# Substitutions in a minibinder against ribosomal silencing factor RsfS

The target is ribosomal silencing factor RsfS from Eubacteriales.

Target sequence: MEIKEKLEIIQNAIEAKKGFDIDTIFIGEKSSIADYFVICSANNKSQAESIMDEVDEKLAVQGILPRRVEGKVTSNWIIMDYEDIIVHIFLSDDREYYNLERLWKNLEIESEE

Starting binder sequence: SRIRRRILRRLREIVREAENMTPRELMNALNDFFDEIEGELSDEDLIFFPYEMPRAAVRGRAAIEEAERRRRAQQ

Predicted complex (target, then binder):
């Protein structure tokens, strides 16, 4: 499956469960670790779990399973590692409070240089 | 690389200590470490840190909540 198709499935799954502030960041030119980060917010733990479950289900139907999922127990920050795409699901309060978004925004500098 | 091993060592130390922190203290420790090391990172190493630090944050938060559950279960 092409990576753009995987991204679309992930984005649609997040939107279907009302995830918001969705950022998709290409990182593949700077790293072989992954090609994309997909980042979104949820209003509460139940919604974060719903988003995680929807992403998991929609990709599983395509035969795509995560290499690793972390943060399921706490659900305040869930990381789904699909190897070429890493999905981050935050509680929105934690996302702003911890100021960790600067990590991805600084990465995004895909300058021509 | 030496910088990547240094990063992993420090992140593991912070995670080991996390059960004795508040969530705020955990994130302050991680942010302070990032501020300390950010200027030393090459472009190639820039992606390594943003990949590893979130995982440490998630693991540390899980340790805090597990410790909280254990304390409540003993009441």
């Amino acid at each position: 499956m092409e990576i753009k198709e995987k991204l679309e499935i992930i984005q649609n799954a997040i939107e279907a469960k009302k995830g918001f502030d969705i950022d998709t960041i290409f990182i593949g030119e700077k790293s072989s670790i992954a090609d994309y980060f997909v980042i979104c917010s949820a209003n509460n733990k139940s919604q974060a779990e719903s988003i995680m479950d929807e992403v998991d289900e929609k990709l599983a139907v395509q035969g795509i399973l995560p290499r690793r999922v972390e943060g399921k127990v706490t659900s305040n920050w869930i990381i789904m590692d699909y190897e070429d795409i890493i999905v981050h699901i935050f509680l929105s309060d934690d996302r702003e409070y911890y100021n960790l978004e600067r990590l991805w925004k600084n990465l995004e500098i895909e300058s021509e240089e | 690389s030496r910088i990547r091993r240094r990063i992993l060592r420090r992140l593991r130390e912070i995670v080991r200590e996390a059960e004795n922190m508040t969530p705020r203290e955990l994130m302050n420790a991680l942010n302070d470490f990032f501020d300390e090391i950010e200027g030393e990172l090459s472009d190639e190493d820039l992606i390594f840190f943003p990949y590893e630090m979130p995982r440490a944050a998630v693991r540390g938060r899980a340790a805090i909540e597990e410790a909280e559950r254990r304390r409540r279960a003993q009441q």

All structures and binding outcomes described here come from computation, not from experiment.

## Step 1

According to the structural model, p.Met27Gln + p.Arg61Val greatly decreases binding. In the starting binder, Met27 on helix 2 rests against target Tyr98, while Arg61 on helix 3 only grazes the target. The variant cannot be placed reliably, so lost hydrophobic contact is just one possible cause. The starting sequence remains the working design.

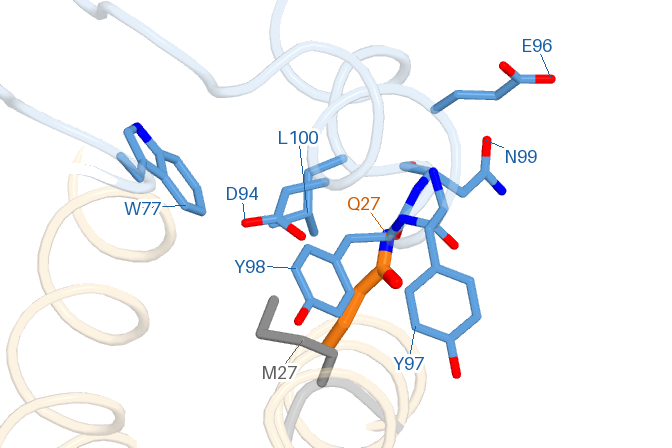
Binder p.Met27Gln, overlaid on the earlier pose, with the old side chain gray, the new one orange and target residues, including Tyr97 and Tyr98, blue. Dashes in these pictures mark polar contacts in a single prediction; the discussion ignores those that don't recur across predictions.

## Step 2

The p.Met27Lys + p.Pro50Leu variant is predicted to bind worse. It puts a charge where the binder met target Tyr98 and replaces a proline lying against target Leu103 and Leu107. Without a dependable pose, the two effects cannot be separated.

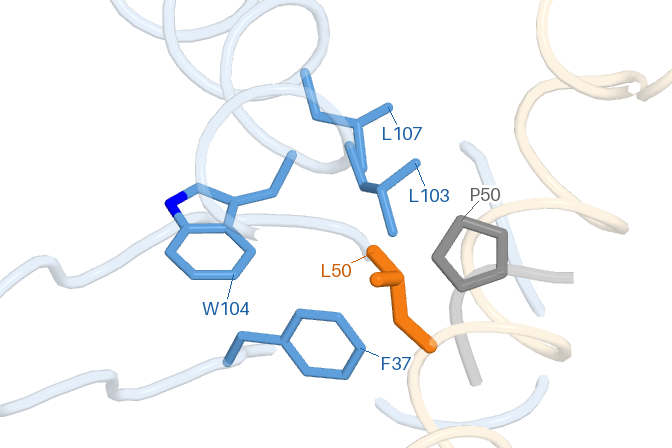
Binder p.Pro50Leu near target Phe37, Leu103 and Leu107.

## Step 3

With p.Leu46Phe + p.Ala57Arg, predicted binding deteriorates sharply relative to the working design. Binder Leu46 originally brushes target Leu107, and binder Ala57 sits against target Trp77. Both replacements are bulkier and may crowd the interface, although their placement is uncertain.

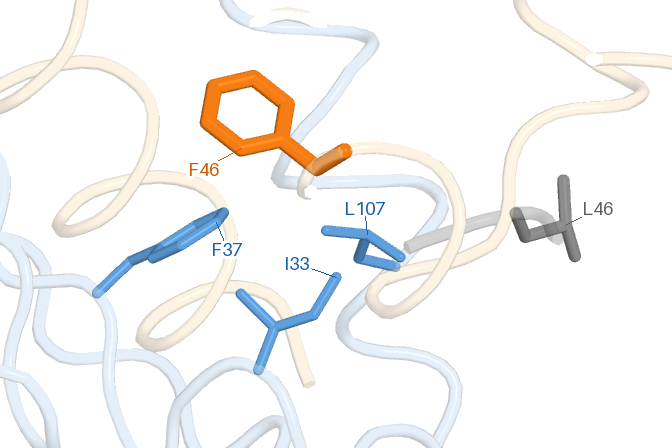
Binder p.Leu46Phe, overlaid on the earlier pose, near target Ile33, Phe37 and Leu107.

## Step 4

The calculations predict that p.Asp35Asn + p.Tyr51Leu weakens binding. Binder Asp35 forms a salt bridge with target Arg102, while binder Tyr51 contacts target Ile33 and Ile86 and hydrogen-bonds to Asp81. No reliable pose emerges, but the replacements lack the charge and hydroxyl behind those polar interactions.

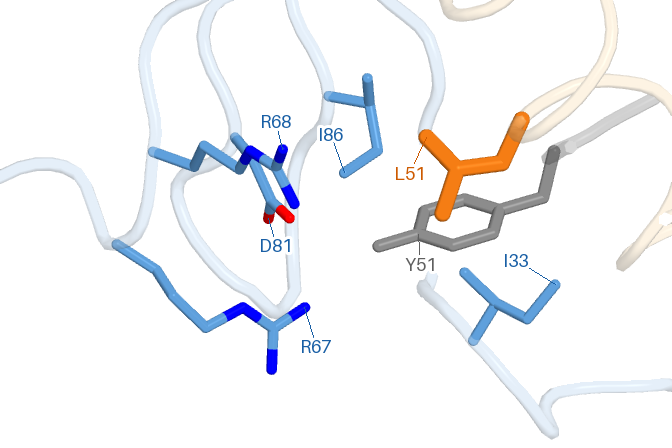
Binder p.Tyr51Leu near target Ile33, Asp81 and Ile86.

## Step 5

For p.Phe34Leu + p.Arg59Ser, the prediction is a much worse binder. Binder Phe34 lies against target Arg102 and Leu103, and binder Arg59 pairs with target Glu70. Losing the ring, the charge or both may explain why the variant finds no convincing pose.

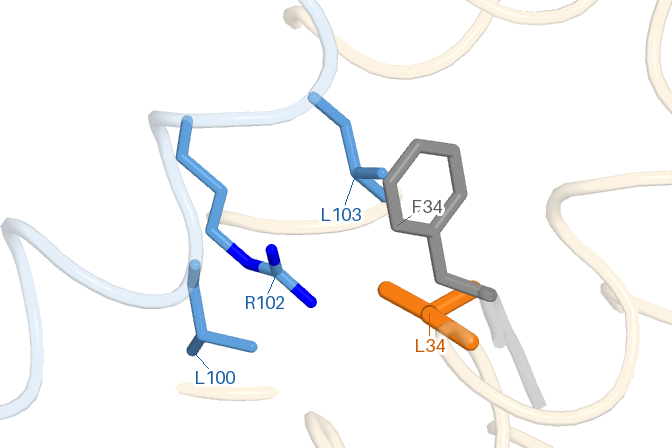
Binder p.Phe34Leu near target Leu100, Arg102 and Leu103.

## Step 6

In the model, p.Met27Ala + p.Asn31Trp increases binding, and the variant becomes the working design. Binder Ala27 still touches target Tyr98. Binder Trp31 keeps the asparagine's hydrogen bond to the Tyr98 backbone and adds packing against target Leu100, Arg102 and Leu103. An indole offers both a hydrogen-bond donor and a broad nonpolar face, which plausibly suits this site, though either substitution could supply the gain.

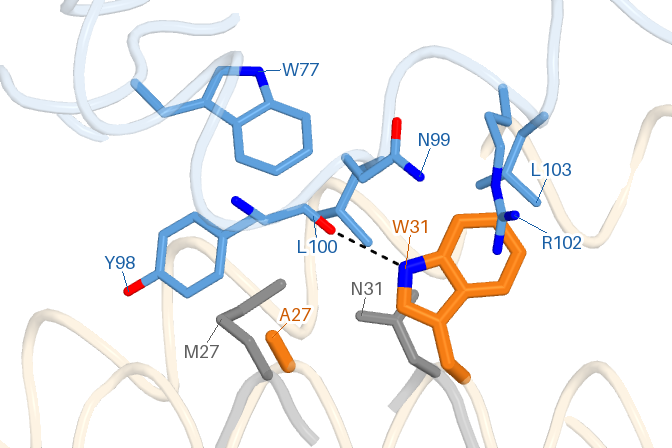
Binder p.Met27Ala + p.Asn31Trp near target Tyr98, Leu100, Arg102 and Leu103.

## Step 7

The p.Pro54Ile + p.Arg55Leu variant is expected to bind far worse. Binder Pro54 nestles against target Trp77 and His88, while binder Arg55 pairs with target Glu70 beside the like-charged Arg68. Branched isoleucine may fit poorly where compact proline sits, but there is no trustworthy pose to confirm this.

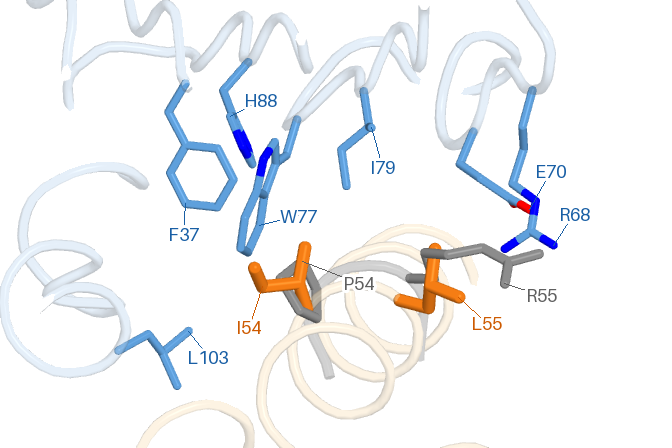
Binder p.Pro54Ile + p.Arg55Leu near target Arg68, Glu70, Trp77 and His88.

## Step 8

With p.Glu44Gln + p.Val58Ala, computed binding deteriorates severely. Binder Glu44 hardly reaches the target, whereas Val58 fits against target Glu70, Trp77 and Ile79. Reduced packing on these strands seems the likelier cause, although the variant's arrangement is unresolved.

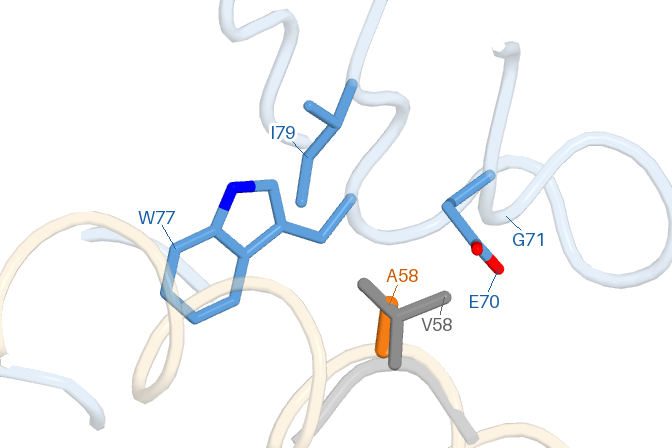
Binder p.Val58Ala near target Glu70, Trp77 and Ile79.

## Step 9

The pair p.Ala27Val + p.Arg61Asn is predicted to weaken binding. Binder Val27 retains contact with target Tyr98. Binder Arg61, which in the working design touches target Asn76 and pairs with Asp94, gives way to an asparagine that scarcely reaches the surface. Either the added bulk or the lost contacts could matter.

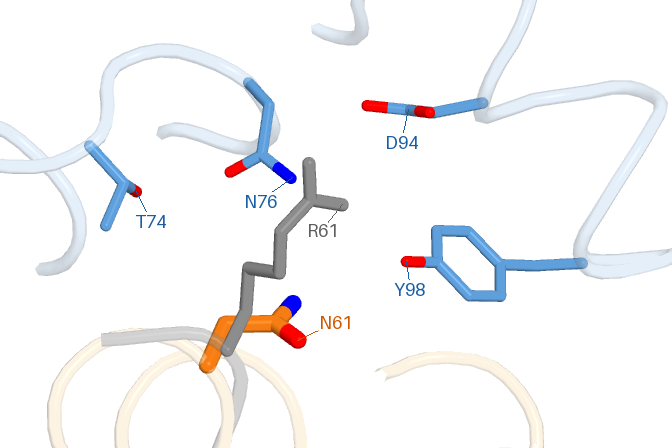
Binder p.Arg61Asn near target Asn76 and Asp94.

## Step 10

For p.Pro50Leu + p.Arg55Tyr, the prediction is a better binder, which is carried forward. Binder Leu50 keeps contact with target Phe37 and Leu103 but leaves Leu107. Binder Tyr55 gives up the salt bridge to target Glu70 and lies across Arg68, Glu70 and Ile79. A neutral ring may ease repulsion from target Arg68, although binder Arg59 now approaches that residue. Leucine's acceptability here points tentatively to binder Lys27 as the problem in step 2.

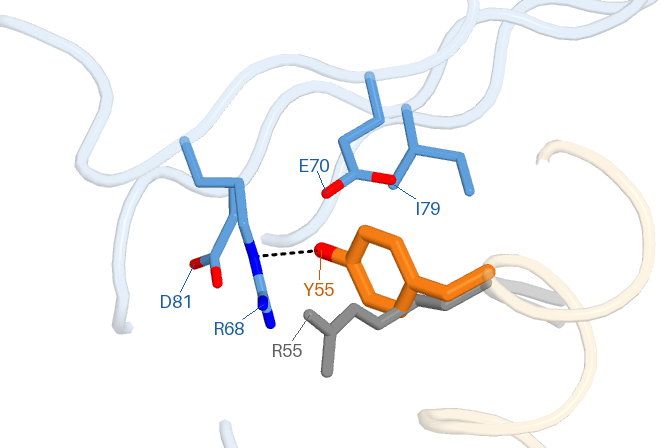
Binder p.Arg55Tyr near target Arg68, Glu70 and Ile79.

## Step 11

According to the model, p.Phe34Tyr + p.Leu46Val increases binding, and both substitutions join the working design. Binder Tyr34 contacts target Arg102 and Leu103, where phenylalanine in the preceding design reaches only Leu103. Binder Val46 exchanges target Asn106 for Leu103 and keeps Leu107. Fuller coverage of this helical patch may underlie the gain.

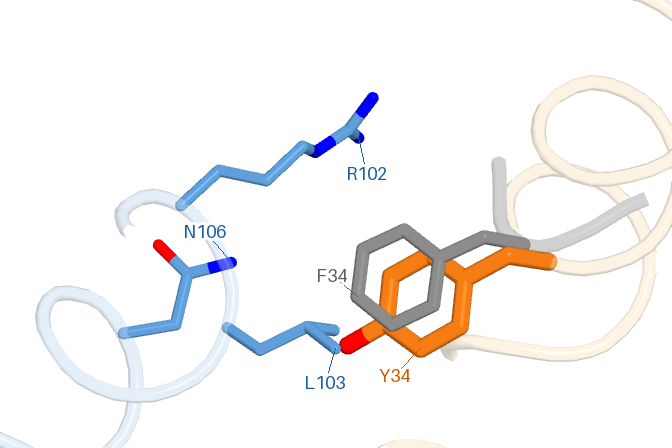
Binder p.Phe34Tyr near target Arg102, Leu103 and Asn106.

## Step 12

The p.Glu38Ser + p.Leu50Asn variant is predicted to bind much worse. Binder position 38 has little contact in either form. Binder Leu50 now sits among target Phe37, Leu100 and Leu103; asparagine loses Leu100 and hydrogen-bonds to the Leu103 backbone. That bond probably fails to repay the cost of burying an amide among nonpolar groups.

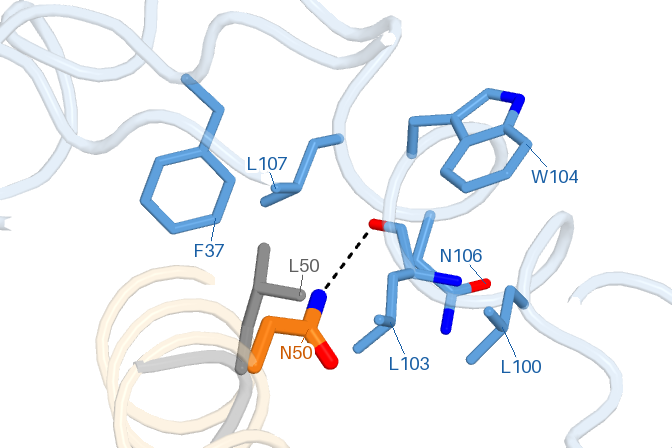
Binder p.Leu50Asn near target Phe37, Leu100 and Leu103.

## Step 13

With p.Leu50Phe + p.Tyr55Ser, predicted binding persists essentially unchanged, and the working design stands. Binder Phe50 keeps target Leu100 and Leu103 but loses Phe37, while binder Ser55 trades ring packing for a hydrogen bond to target Glu70. Both positions appear to allow alternatives, unless opposing effects cancel.

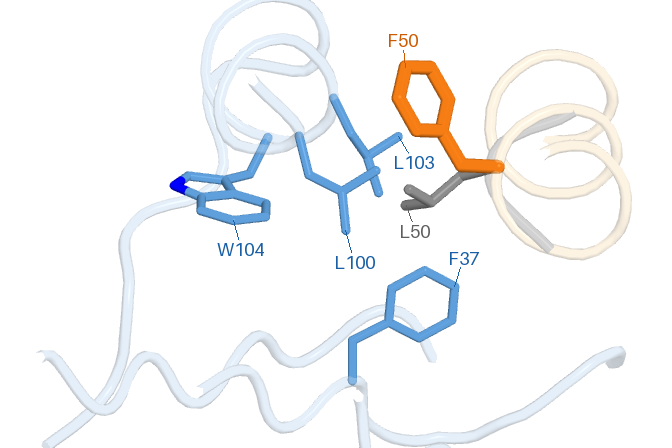
Binder p.Leu50Phe near target Phe37, Leu100 and Leu103.

## Step 14

The calculations predict that p.Ile47Glu + p.Arg59Tyr greatly weakens binding. Binder Ile47 spans target Ile27, Lys30, Ser31 and Leu107; glutamate keeps only Ser31, bonding to its backbone. Binder Tyr59 replaces a salt bridge to target Glu70 with hydrogen bonds to Arg68 and Glu70. The new bonds apparently cannot offset the lost packing and charge pairing.

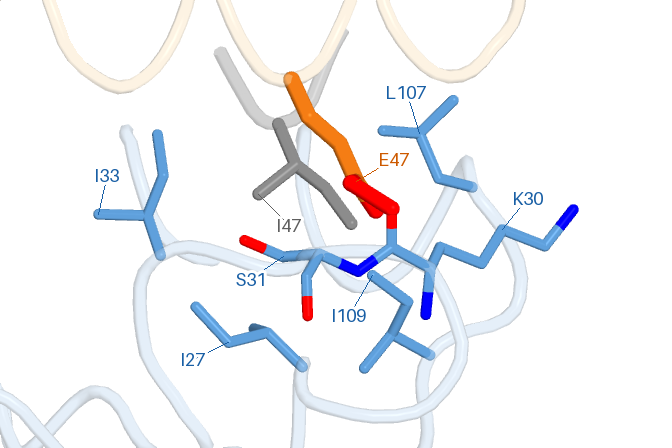
Binder p.Ile47Glu near target Ile27, Lys30, Ser31 and Leu107.

## Step 15

For p.Tyr34Leu + p.Asp43Glu, the model gives a far worse binder. Binder Leu34 keeps target Leu103 but loses Arg102, and binder Glu43 preserves aspartate's salt bridge to target Lys30 but leaves Leu107. Leucine at position 34 also accompanies the large loss in step 5, suggesting a preference for a ring.

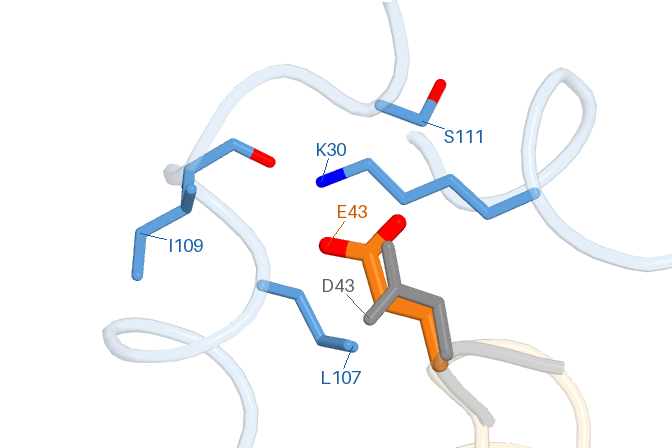
Binder p.Asp43Glu near target Lys30 and Leu107.

## Step 16

In the structural model, p.Pro23Tyr + p.Ile47Tyr decreases binding. Binder position 23 goes from glancing contact to nothing consistent, while Tyr47 meets the same target residues as isoleucine. These contacts explain little, though elsewhere binder Trp31 and Asp43 lose packing against target Tyr98 and Lys30, respectively.

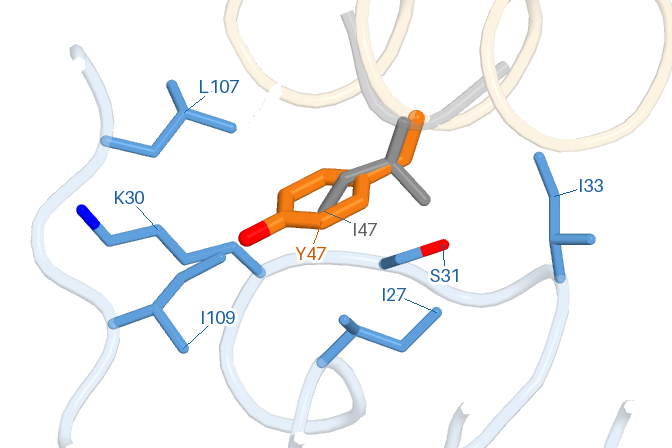
Binder p.Ile47Tyr near target Ile27, Lys30, Ser31 and Leu107.

## Step 17

The p.Leu30Met + p.Ala57Leu variant is expected to bind worse. Binder position 30 loses a marginal contact with target Tyr98, and binder Leu57 touches target Trp77 and Tyr98 just as alanine does. The contacts show no clear cause, but together with step 3 the result suggests limited room at position 57.

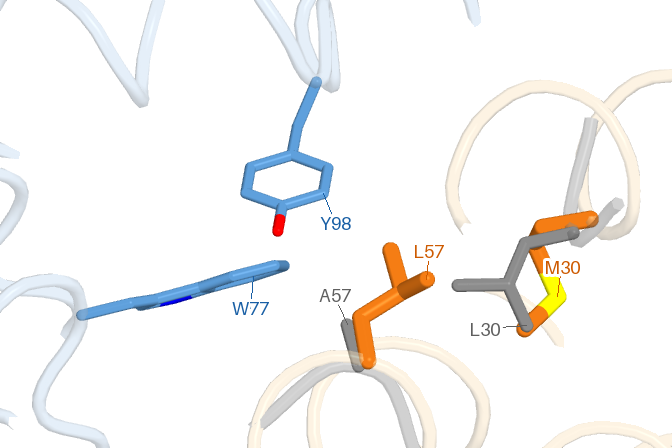
Binder p.Leu30Met + p.Ala57Leu near target Trp77 and Tyr98.

## Step 18

With p.Ala27Met + p.Val46Gln, computed binding deteriorates. Binder Met27 reaches the same target residues as alanine, Tyr97 and Tyr98, while binder Gln46 keeps target Leu107 but loses Leu103. A polar amide may suit these leucines poorly, and bulk at position 27 may also contribute.

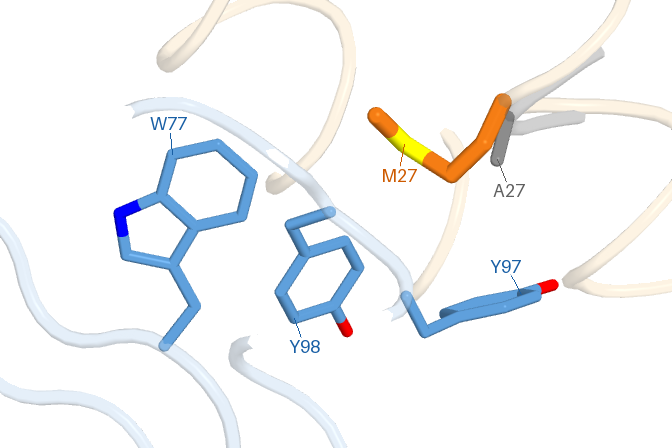
Binder p.Ala27Met near target Trp77, Tyr97 and Tyr98.

## Step 19

The pair p.Trp31Met + p.Arg61Leu is predicted to leave binding about the same and is not adopted. Binder Met31 still meets target Tyr98 and Leu103, without the backbone hydrogen bond or Arg102 contact. Binder Leu61 forfeits the salt bridge to target Asp94. Neither polar interaction seems indispensable, although new packing by binder Leu30 and Met53 may compensate.

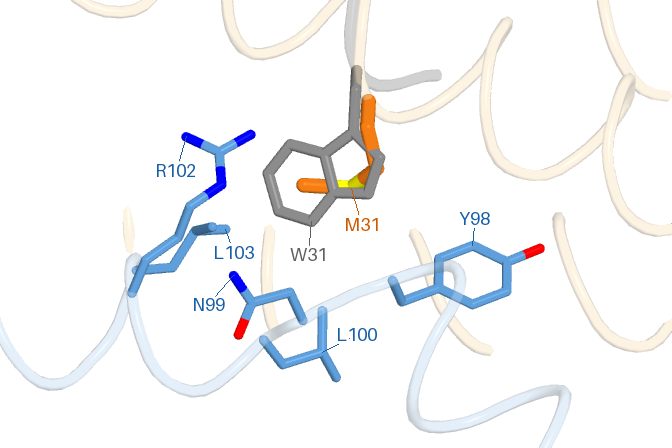
Binder p.Trp31Met near target Tyr98, Arg102 and Leu103.

## The final design and what the target favors

The best design is that of step 11, with far better predicted binding than the start. It carries p.Met27Ala + p.Asn31Trp + p.Phe34Tyr + p.Leu46Val + p.Pro50Leu + p.Arg55Tyr.

Final binder sequence: SRIRRRILRRLREIVREAENMTPRELANALWDFYDEIEGELSDEDVIFFLYEMPYAAVRGRAAIEEAERRRRAQQ

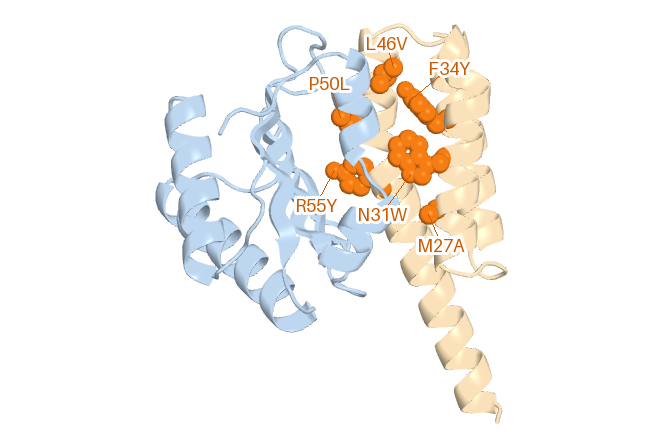
The final complex, with the target pale blue, the binder pale orange and side chains that differ from the start as orange spheres.

Because substitutions come in pairs, preferences at single positions remain inferences. The predictions chiefly favor nonpolar coverage around target Leu103: tryptophan or possibly methionine at binder position 31, an aromatic ring at 34, valine at 46, and leucine or possibly phenylalanine at 50. Binder Ile47 extends this surface to the target loop around Ile27 and Ser31.

Against target Trp77 and Tyr98, the predictions favor compact residues, namely binder Ala27, Pro54, Ala57 and Val58. They also favor keeping binder Tyr51, Asp35 and Arg59, which pair with target Asp81, Arg102 and Glu70, respectively. Binder position 55 accepts neutral tyrosine or serine beside target Arg68, and the salt bridge from position 61 appears replaceable.

The models argue against polar residues at binder positions 46, 47 and 50, added bulk at 27 and 57, leucine at 34, and trimming Val58, and they suggest that a new hydrogen bond is a poor exchange for packing within the hydrophobic patch.